# A minibinder for gamma-glutamylcyclotransferase

Our target is gamma-glutamylcyclotransferase from Novosphingobium sp. Gsoil 351.

Target sequence: MPGPLFFYGVLMPGLVSGRMAALVGLLDPGIAATVRGTLYAVADRRGHYPVLVADPAGGTVAGRVHAPGPGFGAAELAEMDAFEGYLPDDPGRSDYIRRALPATLADGRATACEAYVWNRAVDGDLVRIPHGDFARYLVETGMNPLPG

Starting binder, 93 residues: MEGLKPEHKKVLKESMELVSKLVEILKGFLSPEEYKFLLELIEIHLEGLIKEFEEYPDEYDEEEARELAAGHFGRVFNYVIGRAEERLAAERQ

A model of the two together, with the target as the first chain:
Amino acid sequence: MPGPLFFYGVLMPGLVSGRMAALVGLLDPGIAATVRGTLYAVADRRGHYPVLVADPAGGTVAGRVHAPGPGFGAAELAEMDAFEGYLPDDPGRSDYIRRALPATLADGRATACEAYVWNRAVDGDLVRIPHGDFARYLVETGMNPLPG
Amino acid sequence: MEGLKPEHKKVLKESMELVSKLVEILKGFLSPEEYKFLLELIEIHLEGLIKEFEEYPDEYDEEEARELAAGHFGRVFNYVIGRAEERLAAERQ
């Protein structure tokens, strides 16, 4: 059974579209949470998406923690992994790695979750999102999120 | 605007009619700064939609265009309303 997932980008409710929206619909509505790290935006021809560089000493990245519902099992997680470019059998070739992170809830308690963390170089083409909030970034810039 | 497909022009017109009504409803709820910010964000997102439809006219049928526009303005209104709600909650402390 998959554990809780932390979304900070195009998979969040309200941003997710297409096929990924159907998969996200098999999760609970989630609760607001943060993780420690640095957030960047990447421009792609089909829309913008965020990059999380996890860092316990870093900034605050806003998102939501979701628990799997009855219809969200290993096959659904594998499909989501494929969307994110996470290759469990070949992590070195993955765009993101799904790994465990602590998330902080509004009351300050920590909870364990998994998140998709960037597995490529962080170069000058990435745009820092200093406030750590991808949804706010999209509102303030008027950019499209990458479709699901 | 004049280079857009008819279905995209229709969606933009419908969206701006709805947006205008929502702006009027929210006018008394928002502070003057929040109201001005809302109008600025609407402009940014309208310009973004026009550019998207001009650059990729064949990627959006009418329903897909409507979904895109709803996403853009939904994000704008949710964000501004949320900030106003936080301000009002703080003022009640």

Every structure and binding outcome here is computed, not measured.

## Around the target's Val139 and Asn144

We begin with two swaps in the binder, Ile44→Met/Val76→Ala. Benchmarked against the starting design, this variant ranks far lower for predicted binding. Originally, Ile44 on helix 2 grazes the target's Glu140, Thr141 and Gly142, while Val76 on helix 3 grazes its Val139. Afterwards the binder cannot be placed reliably. Such light contacts hardly explain the drop, and we keep the starting design.

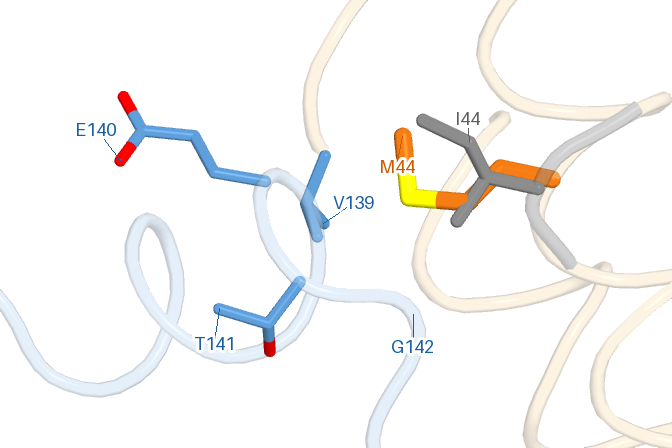
Ile44→Met near the target's Val139 to Gly142, with the old side chain gray, the new one orange and target residues blue. Dashes in these pictures mark polar contacts in a single prediction; a bond that most other predictions lack is treated as absent in the text.

Next comes Leu41→Gln/His72→Gln, a large predicted loss for binding. The binder's Leu41 had rested against the target's Val139, and His72 had hydrogen-bonded to the target's Asn144. Again no trustworthy complex emerges. A polar amide may be a poor neighbour for valine, but we cannot separate the two swaps.

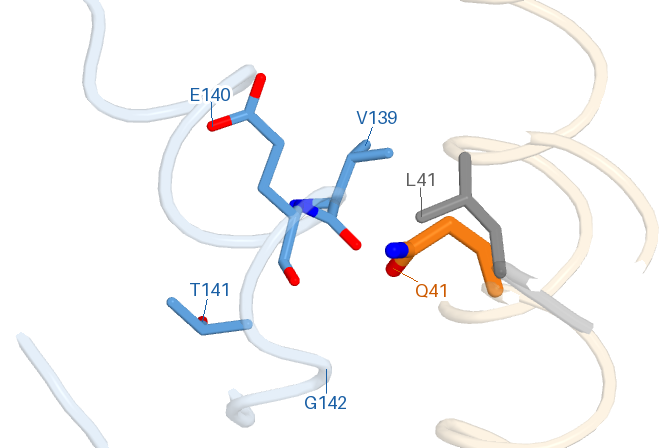
Leu41→Gln beside the target's Val139 to Gly142, with the variant laid onto the earlier design's pose.

Now take Leu68→Asn, on helix 3. Modelled binding after this swap is far better than that of the starting design. Leucine only brushes the target's Asn144, whereas asparagine hydrogen-bonds to it. The binder's Arg75 also gains hydrogen bonds, to Asn144 and the backbone of the target's Met143. An amide can both donate and accept, so it probably suits this polar spot better than a hydrocarbon. This becomes the best design so far.

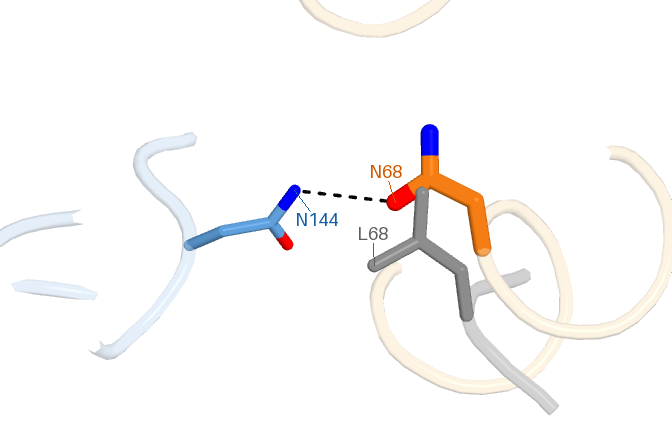
Leu68→Asn beside the target's Asn144.

Onto that we add His45→Asn, on helix 2. Carrying it, the binder is improved in predicted binding. Asparagine preserves histidine's hydrogen bond to the backbone of the target's Val139, while giving up the packing against Val139 and Gly142. The binder's Leu41 now meets the target's Glu140, and Ile44 meets both Glu140 and Thr141, although Arg75 loses its bond to Met143. Perhaps the smaller side chain lets the helix settle closer. We carry Asn45 forward with Asn68.

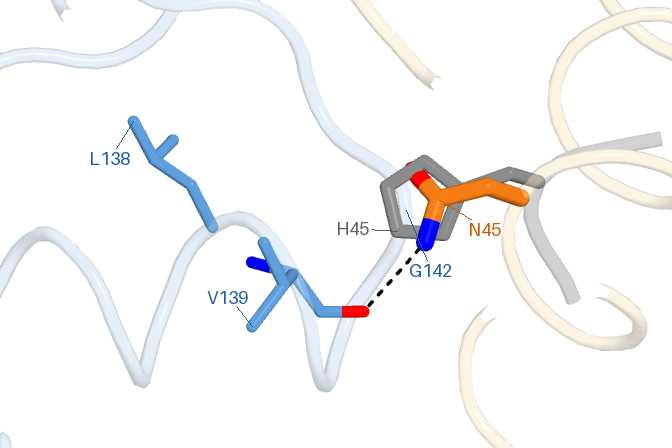
His45→Asn with the target's Leu138, Val139 and Gly142.

The next step is His72→Val. Against the best design so far, it ranks lower for computed binding. Histidine lies along the target's Gly142, Met143 and Asn144 and hydrogen-bonds to Asn144; valine only skims Asn144. The binder's Glu52 also loses its bond to Asn144, and Ile44 leaves Glu140, though the binder's Tyr56 finds the target's Arg45. Valine may simply be too short for this stretch, so His72 stays.

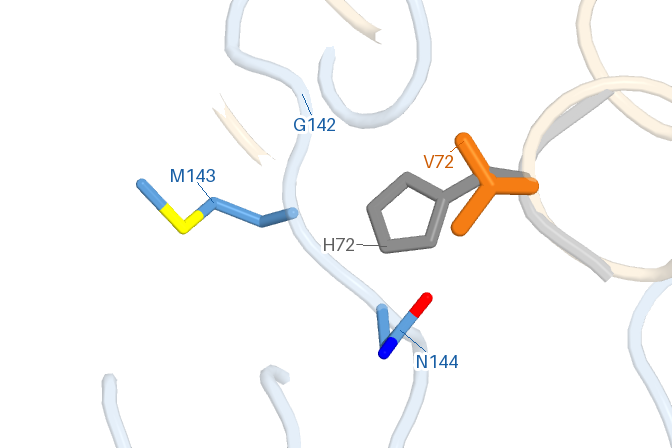
His72→Val facing the target's Gly142, Met143 and Asn144.

What about Glu52→Gly/His72→Ser? The pair is a large predicted loss for binding. Both original side chains hydrogen-bond to the target's Asn144, but glycine makes no lasting contact and serine scarcely reaches it. The binder's Asn68 loses its bond there too, and Leu41 and Ile44 come away from Glu140. New contacts from the binder's Asn45 and Tyr56, to the target's Gly142 and Arg45 respectively, do not compensate. The likely cost is the dismantled network around Asn144, and neither swap is kept.

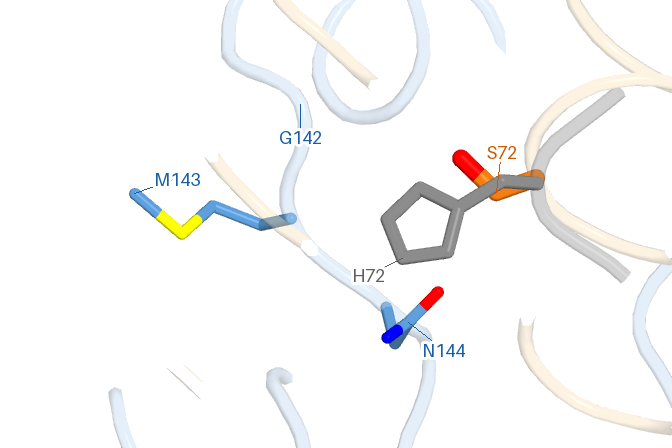
His72→Ser facing the target's Gly142, Met143 and Asn144.

## The binder's loop and the flanking helices

Let us move to Glu59→Lys, in a binder loop. Predicted binding is on par with that of the best design so far. Glutamate forms a salt bridge with the target's Arg45, while lysine makes only glancing contact. Even reversing the charge hardly matters, suggesting that this bridge contributes little. We retain Glu59.

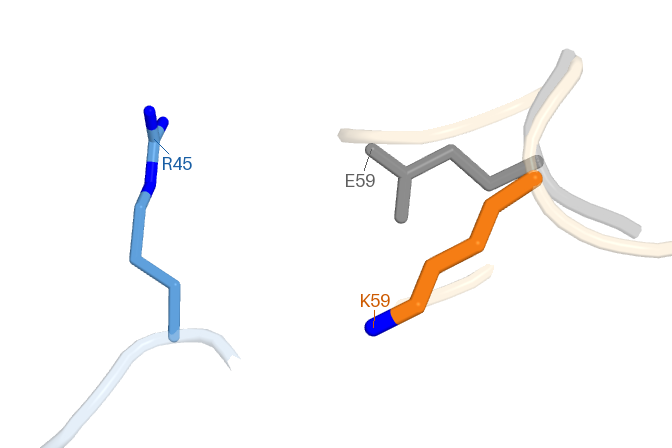
Glu59→Lys near the target's Arg45.

Back on helix 3, we try Arg75→Ile/Tyr79→Thr. With these swaps, the binder is severely impaired in modelled binding. Arg75 had lain against the target's Leu15 and Pro145 and bonded to Asn144, while Tyr79 had covered the target's Arg136 and Val139. The variant has no dependable placement. Two short, branched side chains probably cannot span the same surface, though we cannot apportion the damage, and both are discarded.

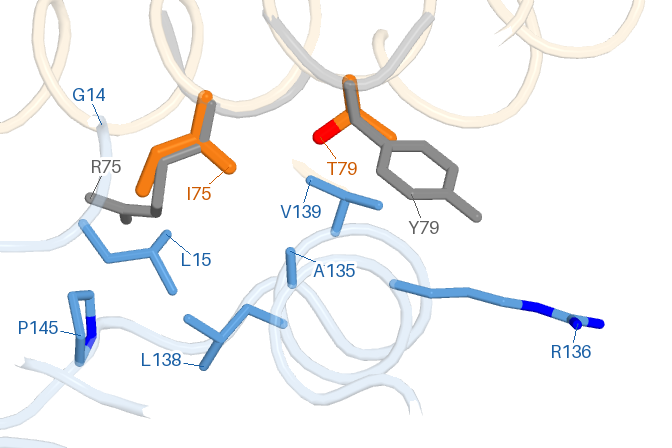
Arg75→Ile/Tyr79→Thr among the target's Leu15, Arg136, Val139 and Pro145, with the variant laid onto the earlier design's pose.

Return to the loop for Glu59→Trp. Benchmarked against the best design so far, it ranks about equally for predicted binding. The salt bridge gives way to an indole ring lying against the target's Arg45 and Arg46, while the binder's His72 loses contact with Gly142. Aromatic rings often pair well with arginine, but here we see no net benefit, and Glu59 stays.

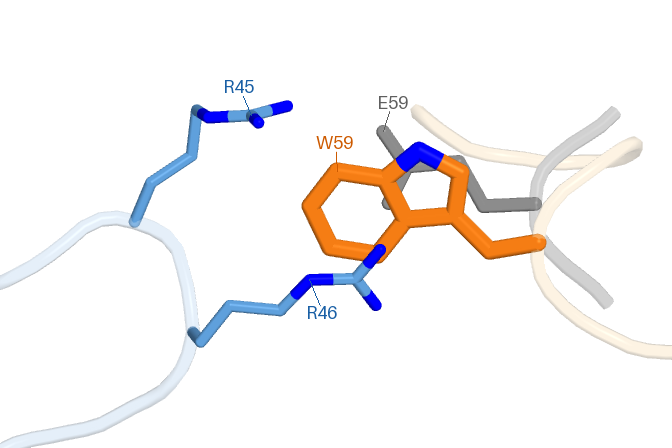
Glu59→Trp with the target's Arg45 and Arg46.

Our next pair, Ile44→Lys/Arg75→Tyr, is a large loss for computed binding. Ile44 had contacted the target's Glu140 and Thr141, and Arg75 its Leu15, Pro145 and Asn144. You might expect lysine to welcome a nearby glutamate, but no convincing complex forms. Tyrosine may be too rigid to copy arginine's combination of packing and hydrogen bonding, although either swap could be responsible. We keep neither.

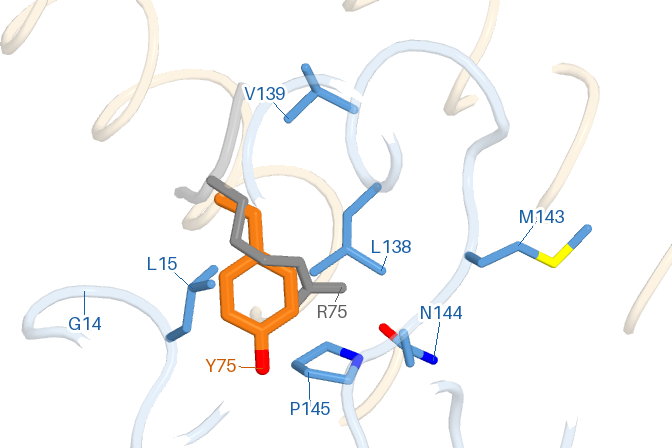
Arg75→Tyr near the target's Leu15, Met143, Asn144 and Pro145.

Now consider Glu59→Pro. Expected binding matches that of the best design so far. Proline gives up the salt bridge to the target's Arg45 and has no persistent target contact. With lysine, tryptophan and proline all tolerated, this loop position appears peripheral to binding. We leave it as glutamate.

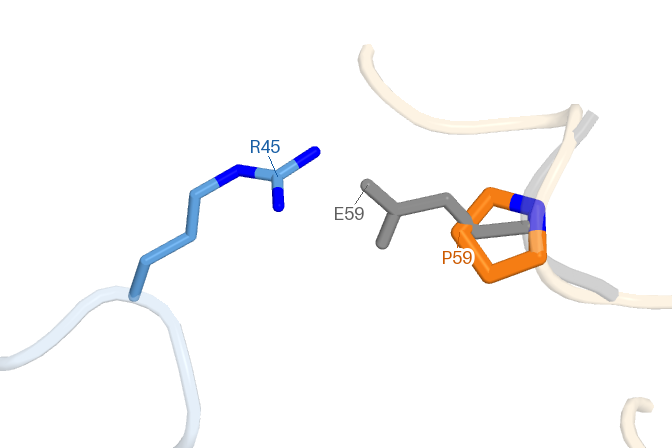
Glu59→Pro near the target's Arg45.

## Along the target's Asp133 to Asn144

On helix 2, we make Glu52→Met. Carrying this swap, the binder is impaired in predicted binding. Glutamate's hydrogen bond to the target's Asn144 becomes a faint touch, and the binder's Ile44 slips off Glu140. Methionine has the length but is a poor hydrogen-bond acceptor, which suggests this position needs a polar tip. Glu52 remains.

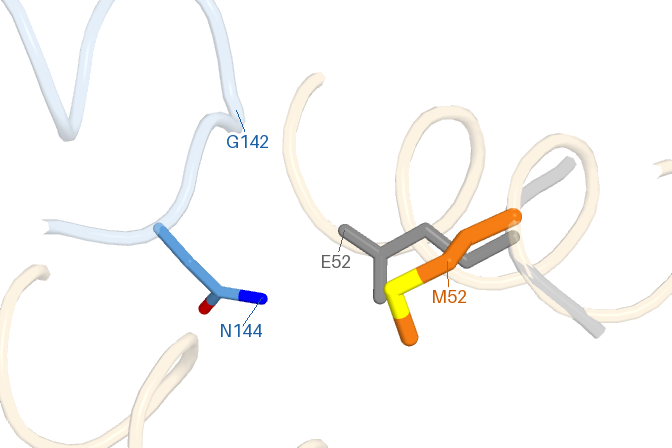
Glu52→Met beside the target's Gly142 and Asn144.

Then we have Tyr79→Glu, which ranks below the best design so far for modelled binding. Glutamate still contacts the target's Arg136 and Val139, as tyrosine does, but makes no salt bridge. Meanwhile, the binder's Arg83 comes close to the like-charged Arg136, Arg75 leaves Pro145, and Ile44 leaves Glu140. The broad ring probably supports this patch better than a carboxylate, so we keep Tyr79.

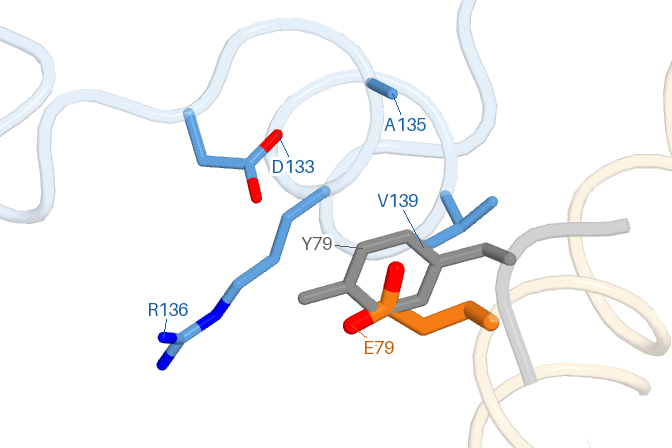
Tyr79→Glu among the target's Asp133, Ala135, Arg136 and Val139.

Here is another pair on helix 2, Phe37→Tyr/Ile44→Val. It is a predicted gain for binding. Phenylalanine only grazes the target's Glu140, whereas tyrosine rests against it and adds a hydrogen bond. Valine retains isoleucine's contact with Thr141 but leaves Glu140. Elsewhere, the binder's Tyr79 gains a hydrogen bond to the target's Asp133. A hydroxyl meeting a carboxylate is an appealing explanation, but neither swap is tested alone. Both join the best design so far.

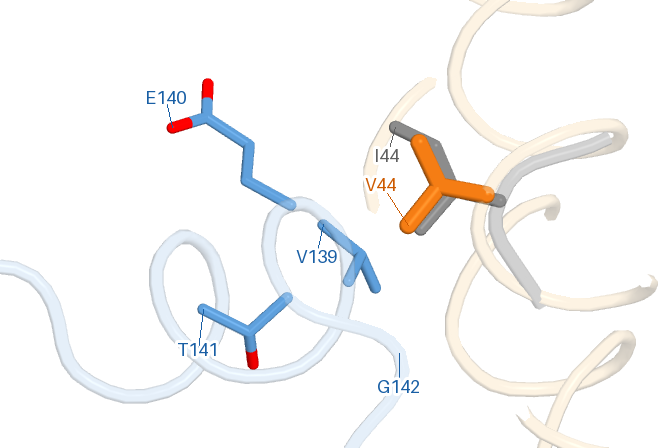
Ile44→Val beside the target's Val139 to Gly142.

From this new baseline we try Asn45→Tyr. Computed binding is far worse than that of the best design so far. Asparagine had bonded to the backbone of the target's Val139; with tyrosine, the binder's position becomes uncertain. The long ring plausibly cannot fit while offering its hydroxyl to that backbone. Asn45 stays.

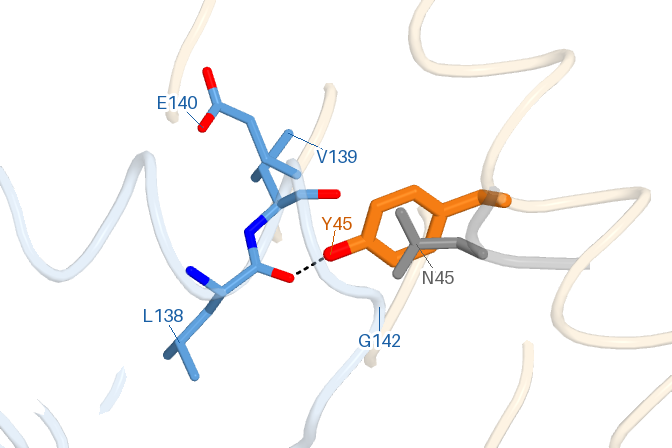
Asn45→Tyr near the target's Leu138, Val139, Glu140 and Gly142.

On helix 3, take His72→Leu. With it, the binder is essentially unchanged in predicted binding. Histidine's packing against the target's Gly142 and Asn144, and its bond to Asn144, give way to light contacts along Gly142 to Asn144. The binder's Glu52 trades its own Asn144 bond for a salt bridge to the target's Arg45. So histidine's hydrogen bond appears dispensable. Leucine's longer reach than valine, or the new bridge, may explain the tolerance. We retain His72.

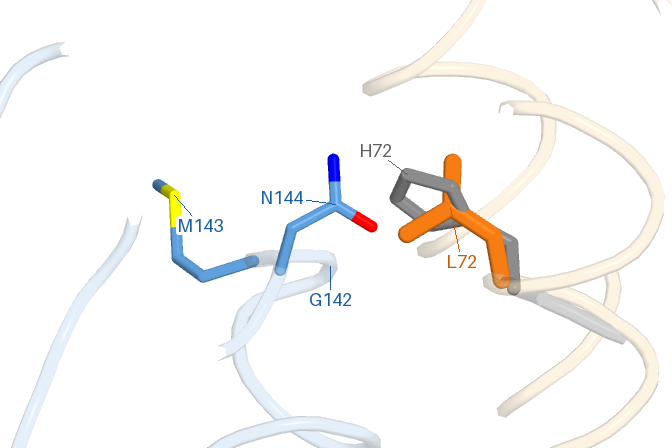
His72→Leu facing the target's Gly142, Met143 and Asn144.

We turn to Asn45→Leu. Benchmarked against the best design so far, it ranks far lower for predicted binding. Leucine is close to asparagine in size, but its side chain cannot bond to the backbone of the target's Val139 and merely brushes Gly142. The binder's Val44 loses Thr141, and Glu52 loses Asn144. His72 gains a bond to the Gly142 backbone and contact with Met143, without rescuing the design. Small size alone seems insufficient here, and we keep asparagine.

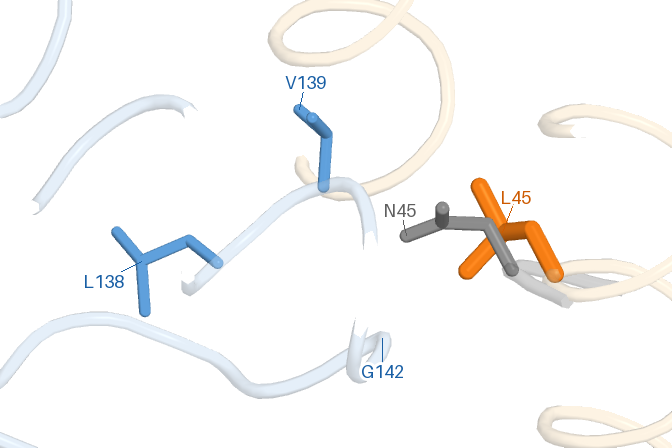
Asn45→Leu with the target's Leu138, Val139 and Gly142.

## What this target wants

The best design overall carries Phe37→Tyr/Ile44→Val/His45→Asn/Leu68→Asn. Its predicted binding is far better than the starting design's, and its interface is modelled with confidence.

Final sequence: MEGLKPEHKKVLKESMELVSKLVEILKGFLSPEEYKYLLELIEVNLEGLIKEFEEYPDEYDEEEARENAAGHFGRVFNYVIGRAEERLAAERQ

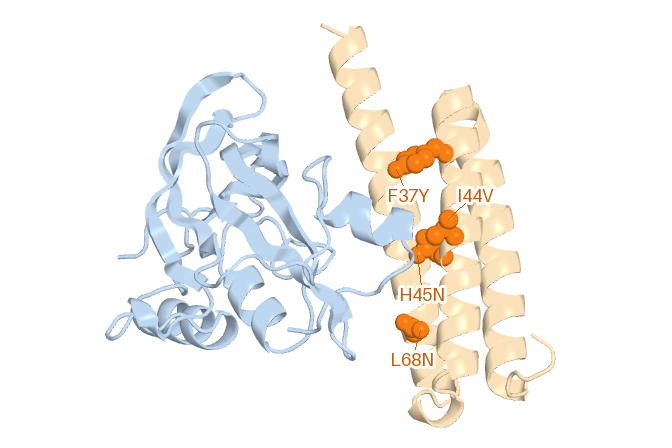
The final complex, with the target pale blue, the binder pale orange and side chains that differ from the start as orange spheres.

The predictions favor polar partners around the target's Asn144, supplied by the binder's Glu52, Asn68, His72 and Arg75. Asparagine at 68 brings the largest modelled gain. Position 72 also accepts leucine, and Arg75 additionally lies against the target's Leu15 and Pro145. At binder position 45, they favor a compact hydrogen-bond donor for the target's Val139 backbone, with asparagine ahead of histidine.

Around these bonds, the favored design covers the target's Val139 with Leu41, Val76 and Tyr79, whose ring also meets Ala135 and Arg136 and whose hydroxyl can reach Asp133. It sets Tyr37 against the target's Glu140 and Val44 against Thr141. The evidence for binder positions 37, 41, 44, 75 and 76 comes only from paired swaps, so their individual needs are less certain.

The predictions argue against leucine or tyrosine at binder position 45, methionine at 52, valine at 72 and glutamate at 79, and against shortening 52 and 72, or 75 and 79, together. Loop position 59 makes little predicted difference, whichever of the tested side chains it carries.